Interviewer: This site on an HMG box domain-containing protein from Myrmicinae ants mixes positive charges with greasy side chains, so a partner has to accommodate both. The starting design is a 93-residue minibinder.

Target: MITATWRLLSPINRKQFNPLNFFCTRKFASAQDFTILKSKQNVKKDSIPPKPKKPLNAFILYYNSIRDKLQKEYPHYKPTELSKIASEKWVQIDPTIKQNLQKQFHEQISIYKQKLMDYENSLTNEQKMEIKSLKKGHTLKQNEIKQKLMDLGKPKRPLSAFILFMQSKKNTKNPHESYKDWLNNITNEWKNMTMVNKSKYNAEASDLFKKYKIEMQKWEEEMIQAGHYNIIKSNVKHKLETDK

Starting binder: MDIFDFFELIENLSEDEIANLLLAIVDEGKENAEELGEKFPKDAAEILSEYADMVDSGFEIHKDEIDDEEEKEEIKDKVDEFVDKVEEFKKNN

Structure prediction before any mutation:
Amino acid sequence: MITATWRLLSPINRKQFNPLNFFCTRKFASAQDFTILKSKQNVKKDSIPPKPKKPLNAFILYYNSIRDKLQKEYPHYKPTELSKIASEKWVQIDPTIKQNLQKQFHEQISIYKQKLMDYENSLTNEQKMEIKSLKKGHTLKQNEIKQKLMDLGKPKRPLSAFILFMQSKKNTKNPHESYKDWLNNITNEWKNMTMVNKSKYNAEASDLFKKYKIEMQKWEEEMIQAGHYNIIKSNVKHKLETDK
Amino acid sequence: MDIFDFFELIENLSEDEIANLLLAIVDEGKENAEELGEKFPKDAAEILSEYADMVDSGFEIHKDEIDDEEEKEEIKDKVDEFVDKVEEFKKNN
């Protein structure tokens, strides 16, 4: 029981797969192959009723309730600055209000679970098999797209400064220390770290990100030249249109 | 790490960096679940619930800042899968 649950939650060998080792053996696929990979799957939608939506968690409910006030108070703040302020207010909020929102969420989860059970019981065996087939096909297509992008040499996203720091600390966990305590300790260490000590991780992350942007732009230009228009970002497509 | 710590990390990130952080937290949460489930299943449920709340909130609030639609869909699928697996883990423990 626990072992099976553990395997479902663990990363499968795909995350240990290092695509950088394949950049030296770049593989070309035709433009038609990538067009097929992005093909639309629309046939089954009309025969399967919509799945119930998952409820928003308590913090999202809180954020939504104060978003307009925050935008009025801080009209020039970025969304990331607003969400930080909301999270700060949330951790300091009156415990009665927090408990009420958590209670609302738990009630909505209970309703959702009942709606999901009713939904699953309302499906025919044919509909259940169709849903399973569509999910399997979606996963296989996503994996095929990923593999073809790696074969074409799509650059890998770099790690952020905090994640680089966290990786440097993985070997420092005491075997008798709980993982929760270790995570709290390294998070607090990062928060209390001097700007000088943080700067090396920030500089490494910045350098990796600059390199990634350059490699990504070159890769997108190569994809355009090879006729792979369907795999590039919409902002690159927009840039192409305005260059004319 | 609490939700304020998480959004403090996000505050100065670009859209590509936000995407990377969400994916890294999901991957870290999955790796931690493997180790914790063997040794401390109740601690694992609490930690995994905190990670699930963070990535669910981070994606829902900031998804419009992720310009690459293919990447946005990939992150959505991974976050939703992680949240669902955490709920199953809590139900079984």

How does it meet that surface?

Designer: Its first and third helices lie against the target's Phe59 and the helix carrying Thr80 and Ser83, while its second runs from the target's Arg157 loop toward Tyr179. Every structure and binding outcome here is a computational estimate, with nothing measured.

Interviewer: What does p.Phe4Glu+p.Ile61Val do to the binder?

Designer: Predicted binding is essentially unchanged, so the start remains the working design. In the first helix, Phe4 lies against target Lys84, Ser87, Glu88 and Val91; glutamate keeps only the latter two, despite sharing Glu88's charge. In the third, Val61 retains target Tyr63 but loses Phe59. The pose shifts, and these losses seem tolerable together.

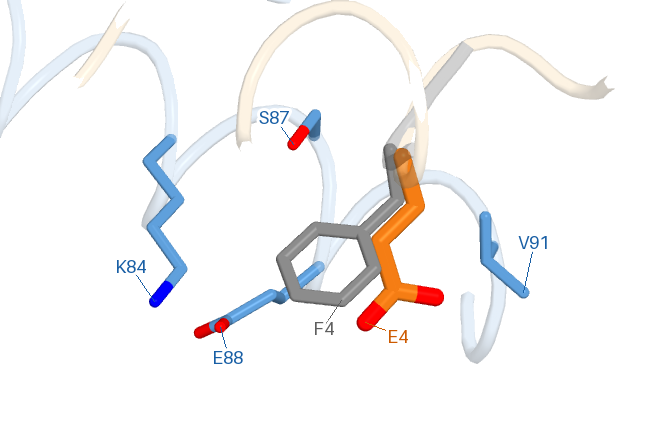
The p.Phe4Glu site, with the old side chain gray, the new one orange, and target Lys84, Ser87, Glu88 and Val91 blue. Dashes in these pictures mark polar contacts in a single prediction; only those that persist from model to model count as bonds in the text.

Interviewer: And p.Leu9Phe+p.Ile10Asn+p.Glu11Gln?

Designer: That variant scores far below the working design, with no reliable pose. Originally these first-helix residues meet target Phe162, Thr80 and Lys84, respectively. Added bulk, lost hydrophobic contact or removal of Glu11's salt bridge could each be responsible.

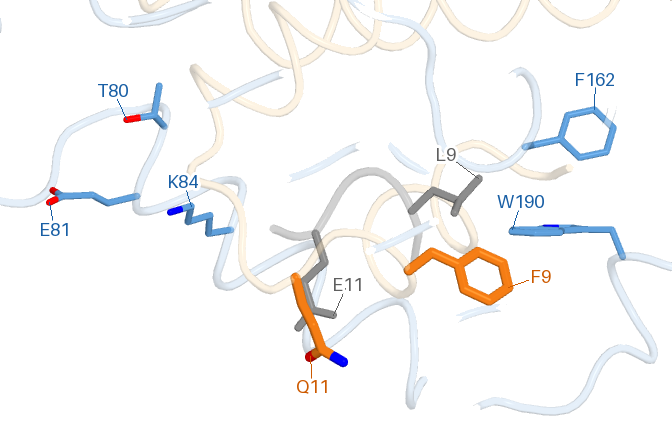
Mutations p.Leu9Phe and p.Glu11Gln, with target Thr80, Glu81, Lys84, Phe162 and Trp190.

Interviewer: How about p.Glu31Arg+p.Ile61Arg?

Designer: It is predicted to bind far worse, and its placement is uncertain. Glu31, in the second helix, normally pairs with target Lys170, while Ile61 rests on target Phe59 and Tyr63. Arginine plausibly suits neither a positive neighbour nor a greasy patch, but the effects cannot be separated.

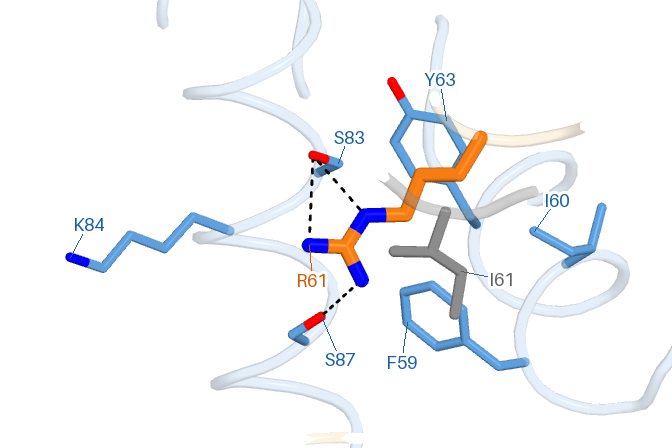
Mutation p.Ile61Arg, with target Phe59, Ile60, Tyr63 and Ser83.

Interviewer: What happens with p.Asn12Asp+p.Ile18Asn+p.Leu48Phe?

Designer: Predicted binding is greatly reduced, and no dependable pose emerges. Ile18, in the second helix, only grazes target Thr80, and the other two have no consistent target partner. Disturbed packing within the binder is one possibility.

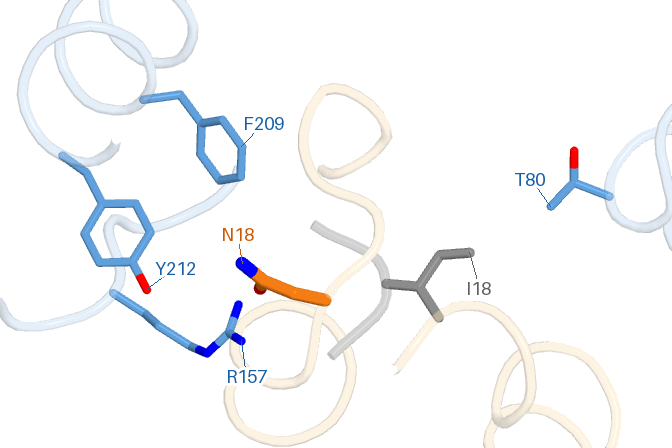
Mutation p.Ile18Asn, overlaid on the earlier pose, with target Thr80, Arg157, Phe209 and Tyr212.

Interviewer: And the charge reversal p.Lys85Glu?

Designer: It comes out level in the prediction and is not kept. This fourth-helix position makes no lasting target contact with either charge. Elsewhere, binder Asp53 gains a backbone hydrogen bond to target Asn57, and Glu31 loses its salt bridge to target Lys170.

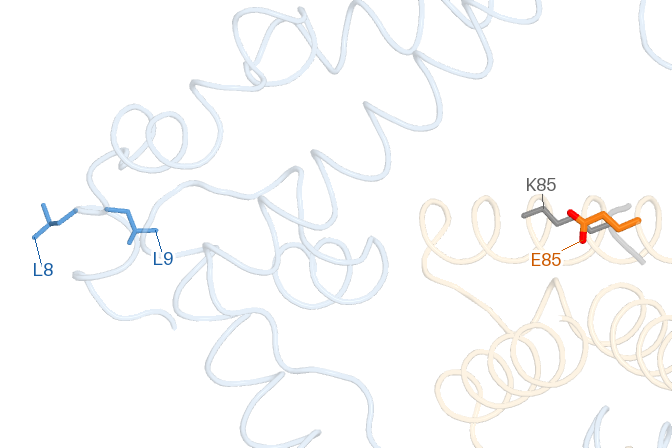
Mutation p.Lys85Glu, with target Leu8 and Leu9.

Interviewer: What about p.Phe4Glu+p.Glu28Leu+p.Glu38Lys?

Designer: Predicted binding is improved, making this the working design. Glu4 again sits against target Glu88 and Val91. In the second helix, Leu28 gives up glutamate's salt bridge to target Lys170 and hydrogen bond to Tyr179, and merely brushes Met166 and Tyr179. Position 38 has no steady partner before or after. The pose moves, and these contacts do not explain the gain.

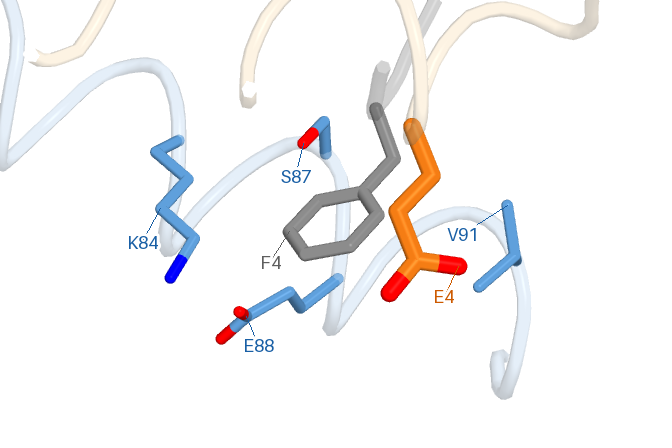
Mutation p.Phe4Glu, with target Lys84, Ser87, Glu88 and Val91.

Interviewer: Building on that, p.Glu35Asp+p.Glu87Gly?

Designer: The variant scores about the same, so neither mutation stays. Position 35 has no regular target contact with either acid. Glycine removes the fourth helix's salt bridge from Glu87 to target Lys113, suggesting that this pairing is dispensable in the shifted pose.

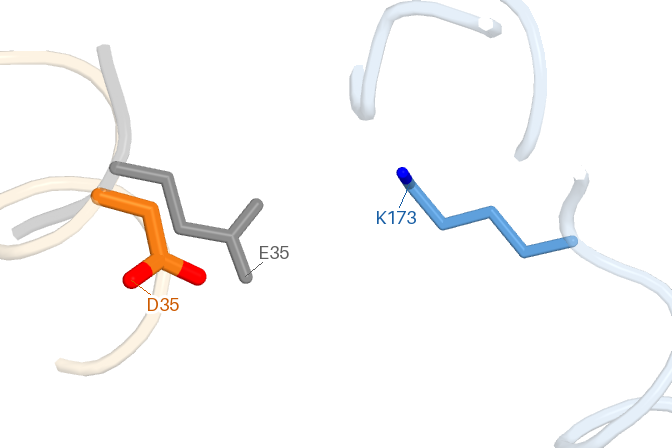
Mutation p.Glu35Asp, with target Lys173.

Interviewer: What of p.Glu4Phe+p.Leu21Lys?

Designer: It comes out behind in the prediction. Phe4 recovers its original contacts, while Lys21, in the second helix, trades leucine's packing against target Ile163 for a hydrogen bond to Ser160. The binder moves, and its Asp80 lets go of target Lys54. Charge at a hydrophobic contact may be the cost, though this pair cannot establish that.

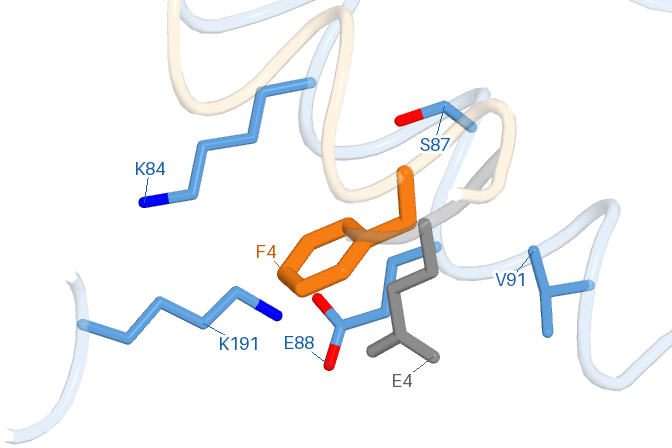
Mutation p.Glu4Phe, with target Lys84, Ser87, Glu88, Val91 and Lys191.

Interviewer: And two tyrosines, p.Ile61Tyr+p.Glu87Tyr?

Designer: They score far below the working design, without a trustworthy pose. Since Glu87's salt bridge to target Lys113 looks expendable, I suspect position 61, where a large ring may crowd target Phe59 and Tyr63.

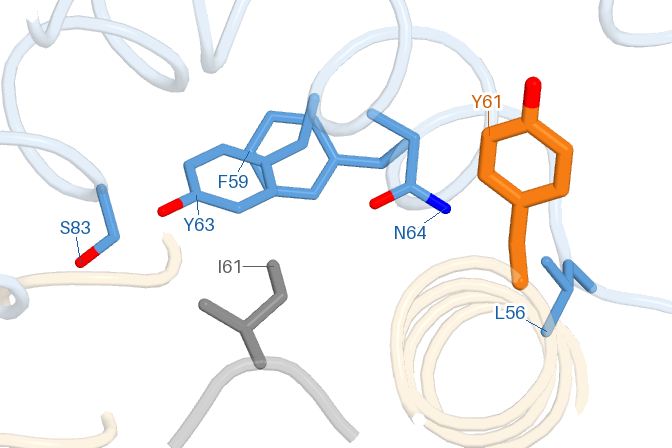
Mutation p.Ile61Tyr, overlaid on the earlier pose, with target Leu56, Phe59, Tyr63 and Asn64.

Interviewer: How does p.Glu4Gly+p.Glu31Tyr+p.Tyr51Val fare?

Designer: Predicted binding is reduced. Gly4 hardly reaches target Ser87 and Val91, Tyr31 lacks the salt bridge to target Lys170, and Val51 in the third helix loses tyrosine's contact with target Leu183. The pose shifts too, so the loss may be cumulative.

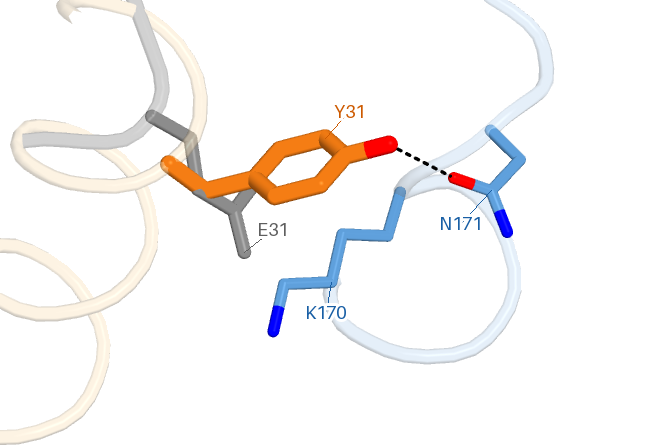
Mutation p.Glu31Tyr, with target Lys170 and Asn171.

Interviewer: And p.Glu35Ala+p.Glu65Asn?

Designer: This variant is predicted to bind worse. Position 35 still lacks a steady partner, while the shorter Asn65, in the third helix, scarcely touches target Pro79, which glutamate lies against. As the pose moves, binder Glu74 also loses a salt bridge to target Lys146. Losing two acids might matter against so positive a target.

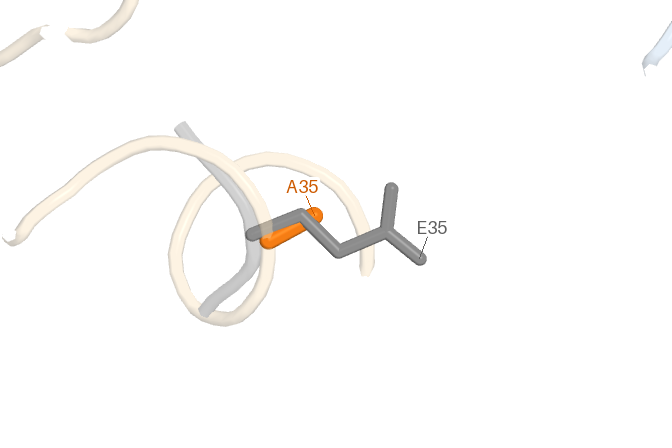
The p.Glu35Ala site, with the old binder overlaid on the new pose and no target residue near enough to draw.

Interviewer: What does p.Glu17Leu+p.Glu65Gln+p.Asp68Arg give?

Designer: It scores below the working design. Leu17 makes faint new contacts near target Arg157 and Phe209, and Gln65 retains target Pro79. In a binder loop, Arg68 leaves target Lys233 for Met216 and a salt bridge with Glu220. Binder Glu11, however, loses its backbone hydrogen bond to target Thr80 in the altered pose. The new pairing apparently cannot offset that rearrangement or the loss of three acids.

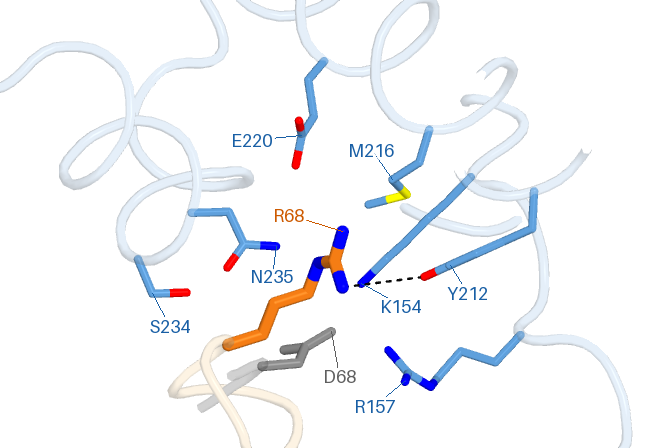
Mutation p.Asp68Arg, with target Arg157, Tyr212, Met216 and Glu220.

Interviewer: And p.Ile18Gln alone?

Designer: Predicted binding is sharply reduced, with no convincing pose. Isoleucine's light touch on target Thr80 hardly explains that. Both polar replacements here accompany large losses, so I infer that Ile18 supports the binder's own hydrophobic packing.

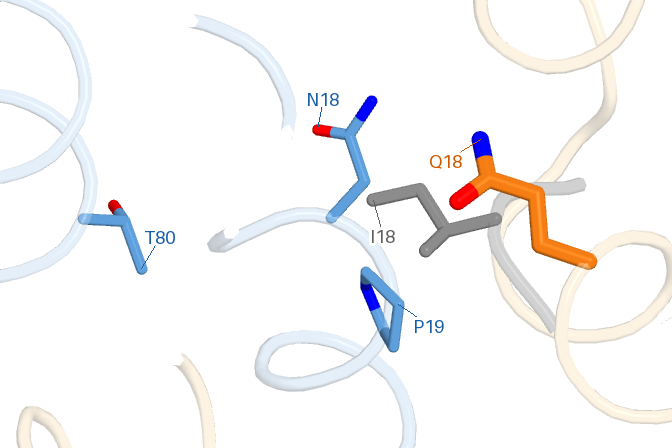
Mutation p.Ile18Gln, with target Asn18, Pro19 and Thr80.

Interviewer: What about p.Ala24Asp+p.Glu71Val?

Designer: It comes out ahead in the prediction and becomes the working design. Ala24, in the second helix, simply rests against target Ile163. Aspartate keeps that contact, adds Leu159, forms a salt bridge with Arg157 and hydrogen-bonds to Ser160's side chain and backbone. Val71 surrenders the fourth helix's salt bridge to Arg157, but binder Asp27 gains one as the pose adjusts. A short acid seems well matched to this target loop, although neither mutation is tested alone.

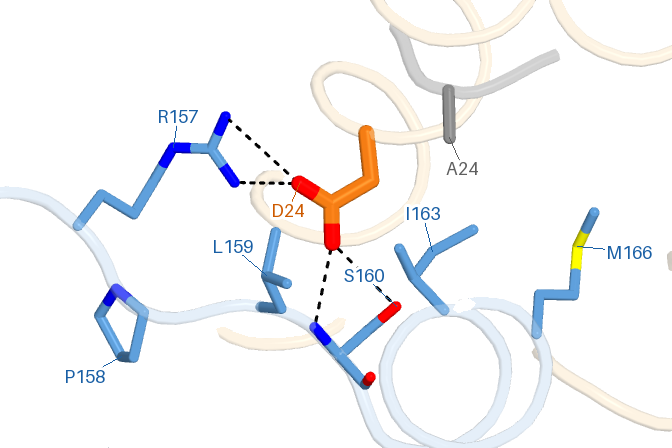
Mutation p.Ala24Asp, with target Arg157, Leu159, Ser160 and Ile163.

Interviewer: From there, p.Leu23Tyr+p.Ser57Ala?

Designer: Predicted binding is about the same, and the working design stands. Tyr23 lies against target Arg157 as leucine does. Ala57, in the third helix, exchanges a hydrogen bond to target Asn57 for contact with Ile60. The shifted pose adds packing elsewhere but breaks binder Glu11's salt bridge to target Lys84, so gains and losses may cancel.

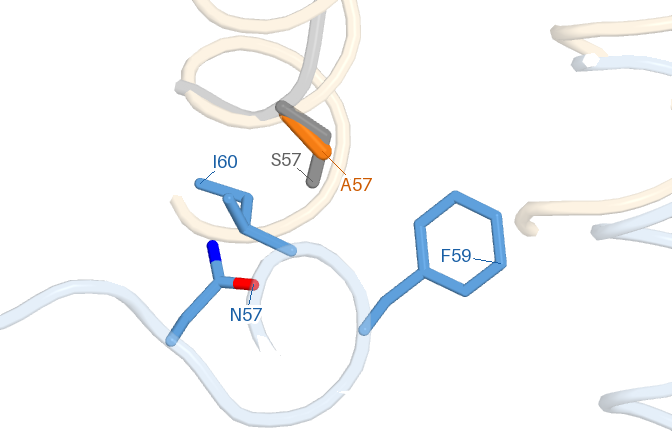
Mutation p.Ser57Ala, with target Asn57, Phe59 and Ile60.

Interviewer: And p.Val26Ile?

Designer: It is predicted to bind better and is carried forward. Neither side chain holds a target contact, so the extra carbon may act through packing inside the binder. In the new pose, binder Asp2 pairs with target Lys191, Asp5 moves from target Thr187 to Trp190, and Glu17 meets target Phe209.

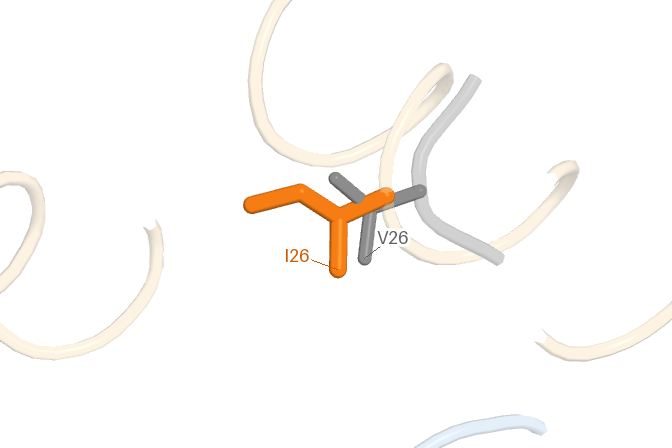
The p.Val26Ile site, with no target residue close enough to draw.

Interviewer: What does p.Leu21Lys do by itself?

Designer: It scores far below the working design. Leucine now only skims target Ser160, and lysine finds no steady partner. The pose changes, separating binder Asp2, Asp5 and Glu8 from target Lys191, Trp190 and Lys198, respectively, although Asp5 picks up Lys191. Both Lys21 variants lose ground, perhaps because the charge disturbs hydrophobic packing.

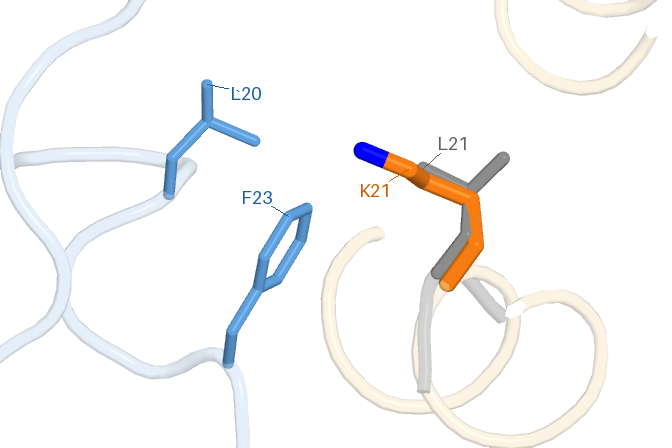
Mutation p.Leu21Lys, with the old binder overlaid on the new pose beside target Leu20 and Phe23.

Interviewer: And p.Phe7Glu?

Designer: That falls far behind in the prediction. This first-helix ring lies against target Phe59, Ser83 and Ser87. Glutamate keeps both serines and hydrogen-bonds to Ser83, but loses Phe59, and the binder shifts. A polar bond apparently cannot replace that aromatic contact.

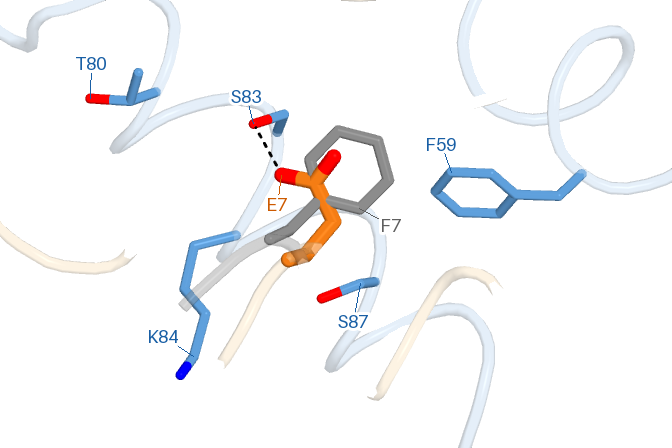
Mutation p.Phe7Glu, with target Phe59, Thr80, Ser83, Lys84 and Ser87.

Interviewer: Which design is best overall?

Designer: The one carrying p.Phe4Glu+p.Ala24Asp+p.Val26Ile+p.Glu28Leu+p.Glu38Lys+p.Glu71Val. It is predicted to bind far better than the start, and its modelled interface is confident.

Its sequence: MDIEDFFELIENLSEDEIANLLLDIIDLGKENAEELGKKFPKDAAEILSEYADMVDSGFEIHKDEIDDEEVKEEIKDKVDEFVDKVEEFKKNN

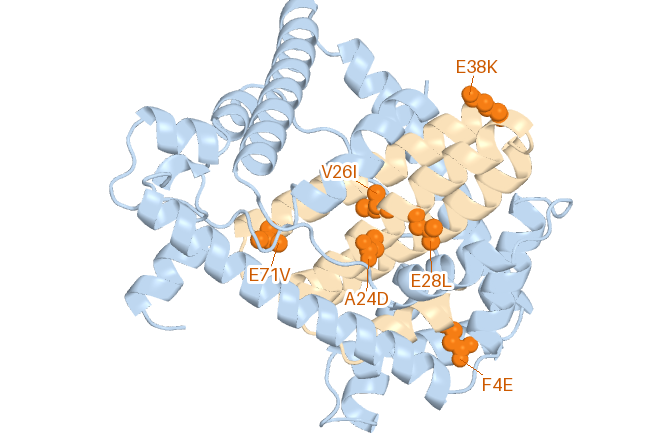
The whole final complex, with the target pale blue, the binder pale orange and the changed side chains as orange spheres.

Interviewer: So what does this target want from a binder?

Designer: The predictions favor hydrophobic cover for target Phe59 and Tyr63: an aromatic ring at binder position 7 and a modest branched side chain at 61. Binder Leu28 ends up against another greasy patch, target Phe162, Ile163 and Met166. They also favor acids facing positive groups, notably Asp24 and Asp27 at the target's Arg157 loop, with Asp2, Glu8, Glu11 and Glu31 meeting target lysines. Binder positions 18, 21 and 26 do best with aliphatic side chains, despite little direct contact.

The clearest things to avoid, on these predictions, are glutamate at 7, a polar residue at 18 and lysine at 21. Arginine or tyrosine at 61 and the loss of acids at 31 or 65 also look unfavorable, though that evidence comes only from combined mutations.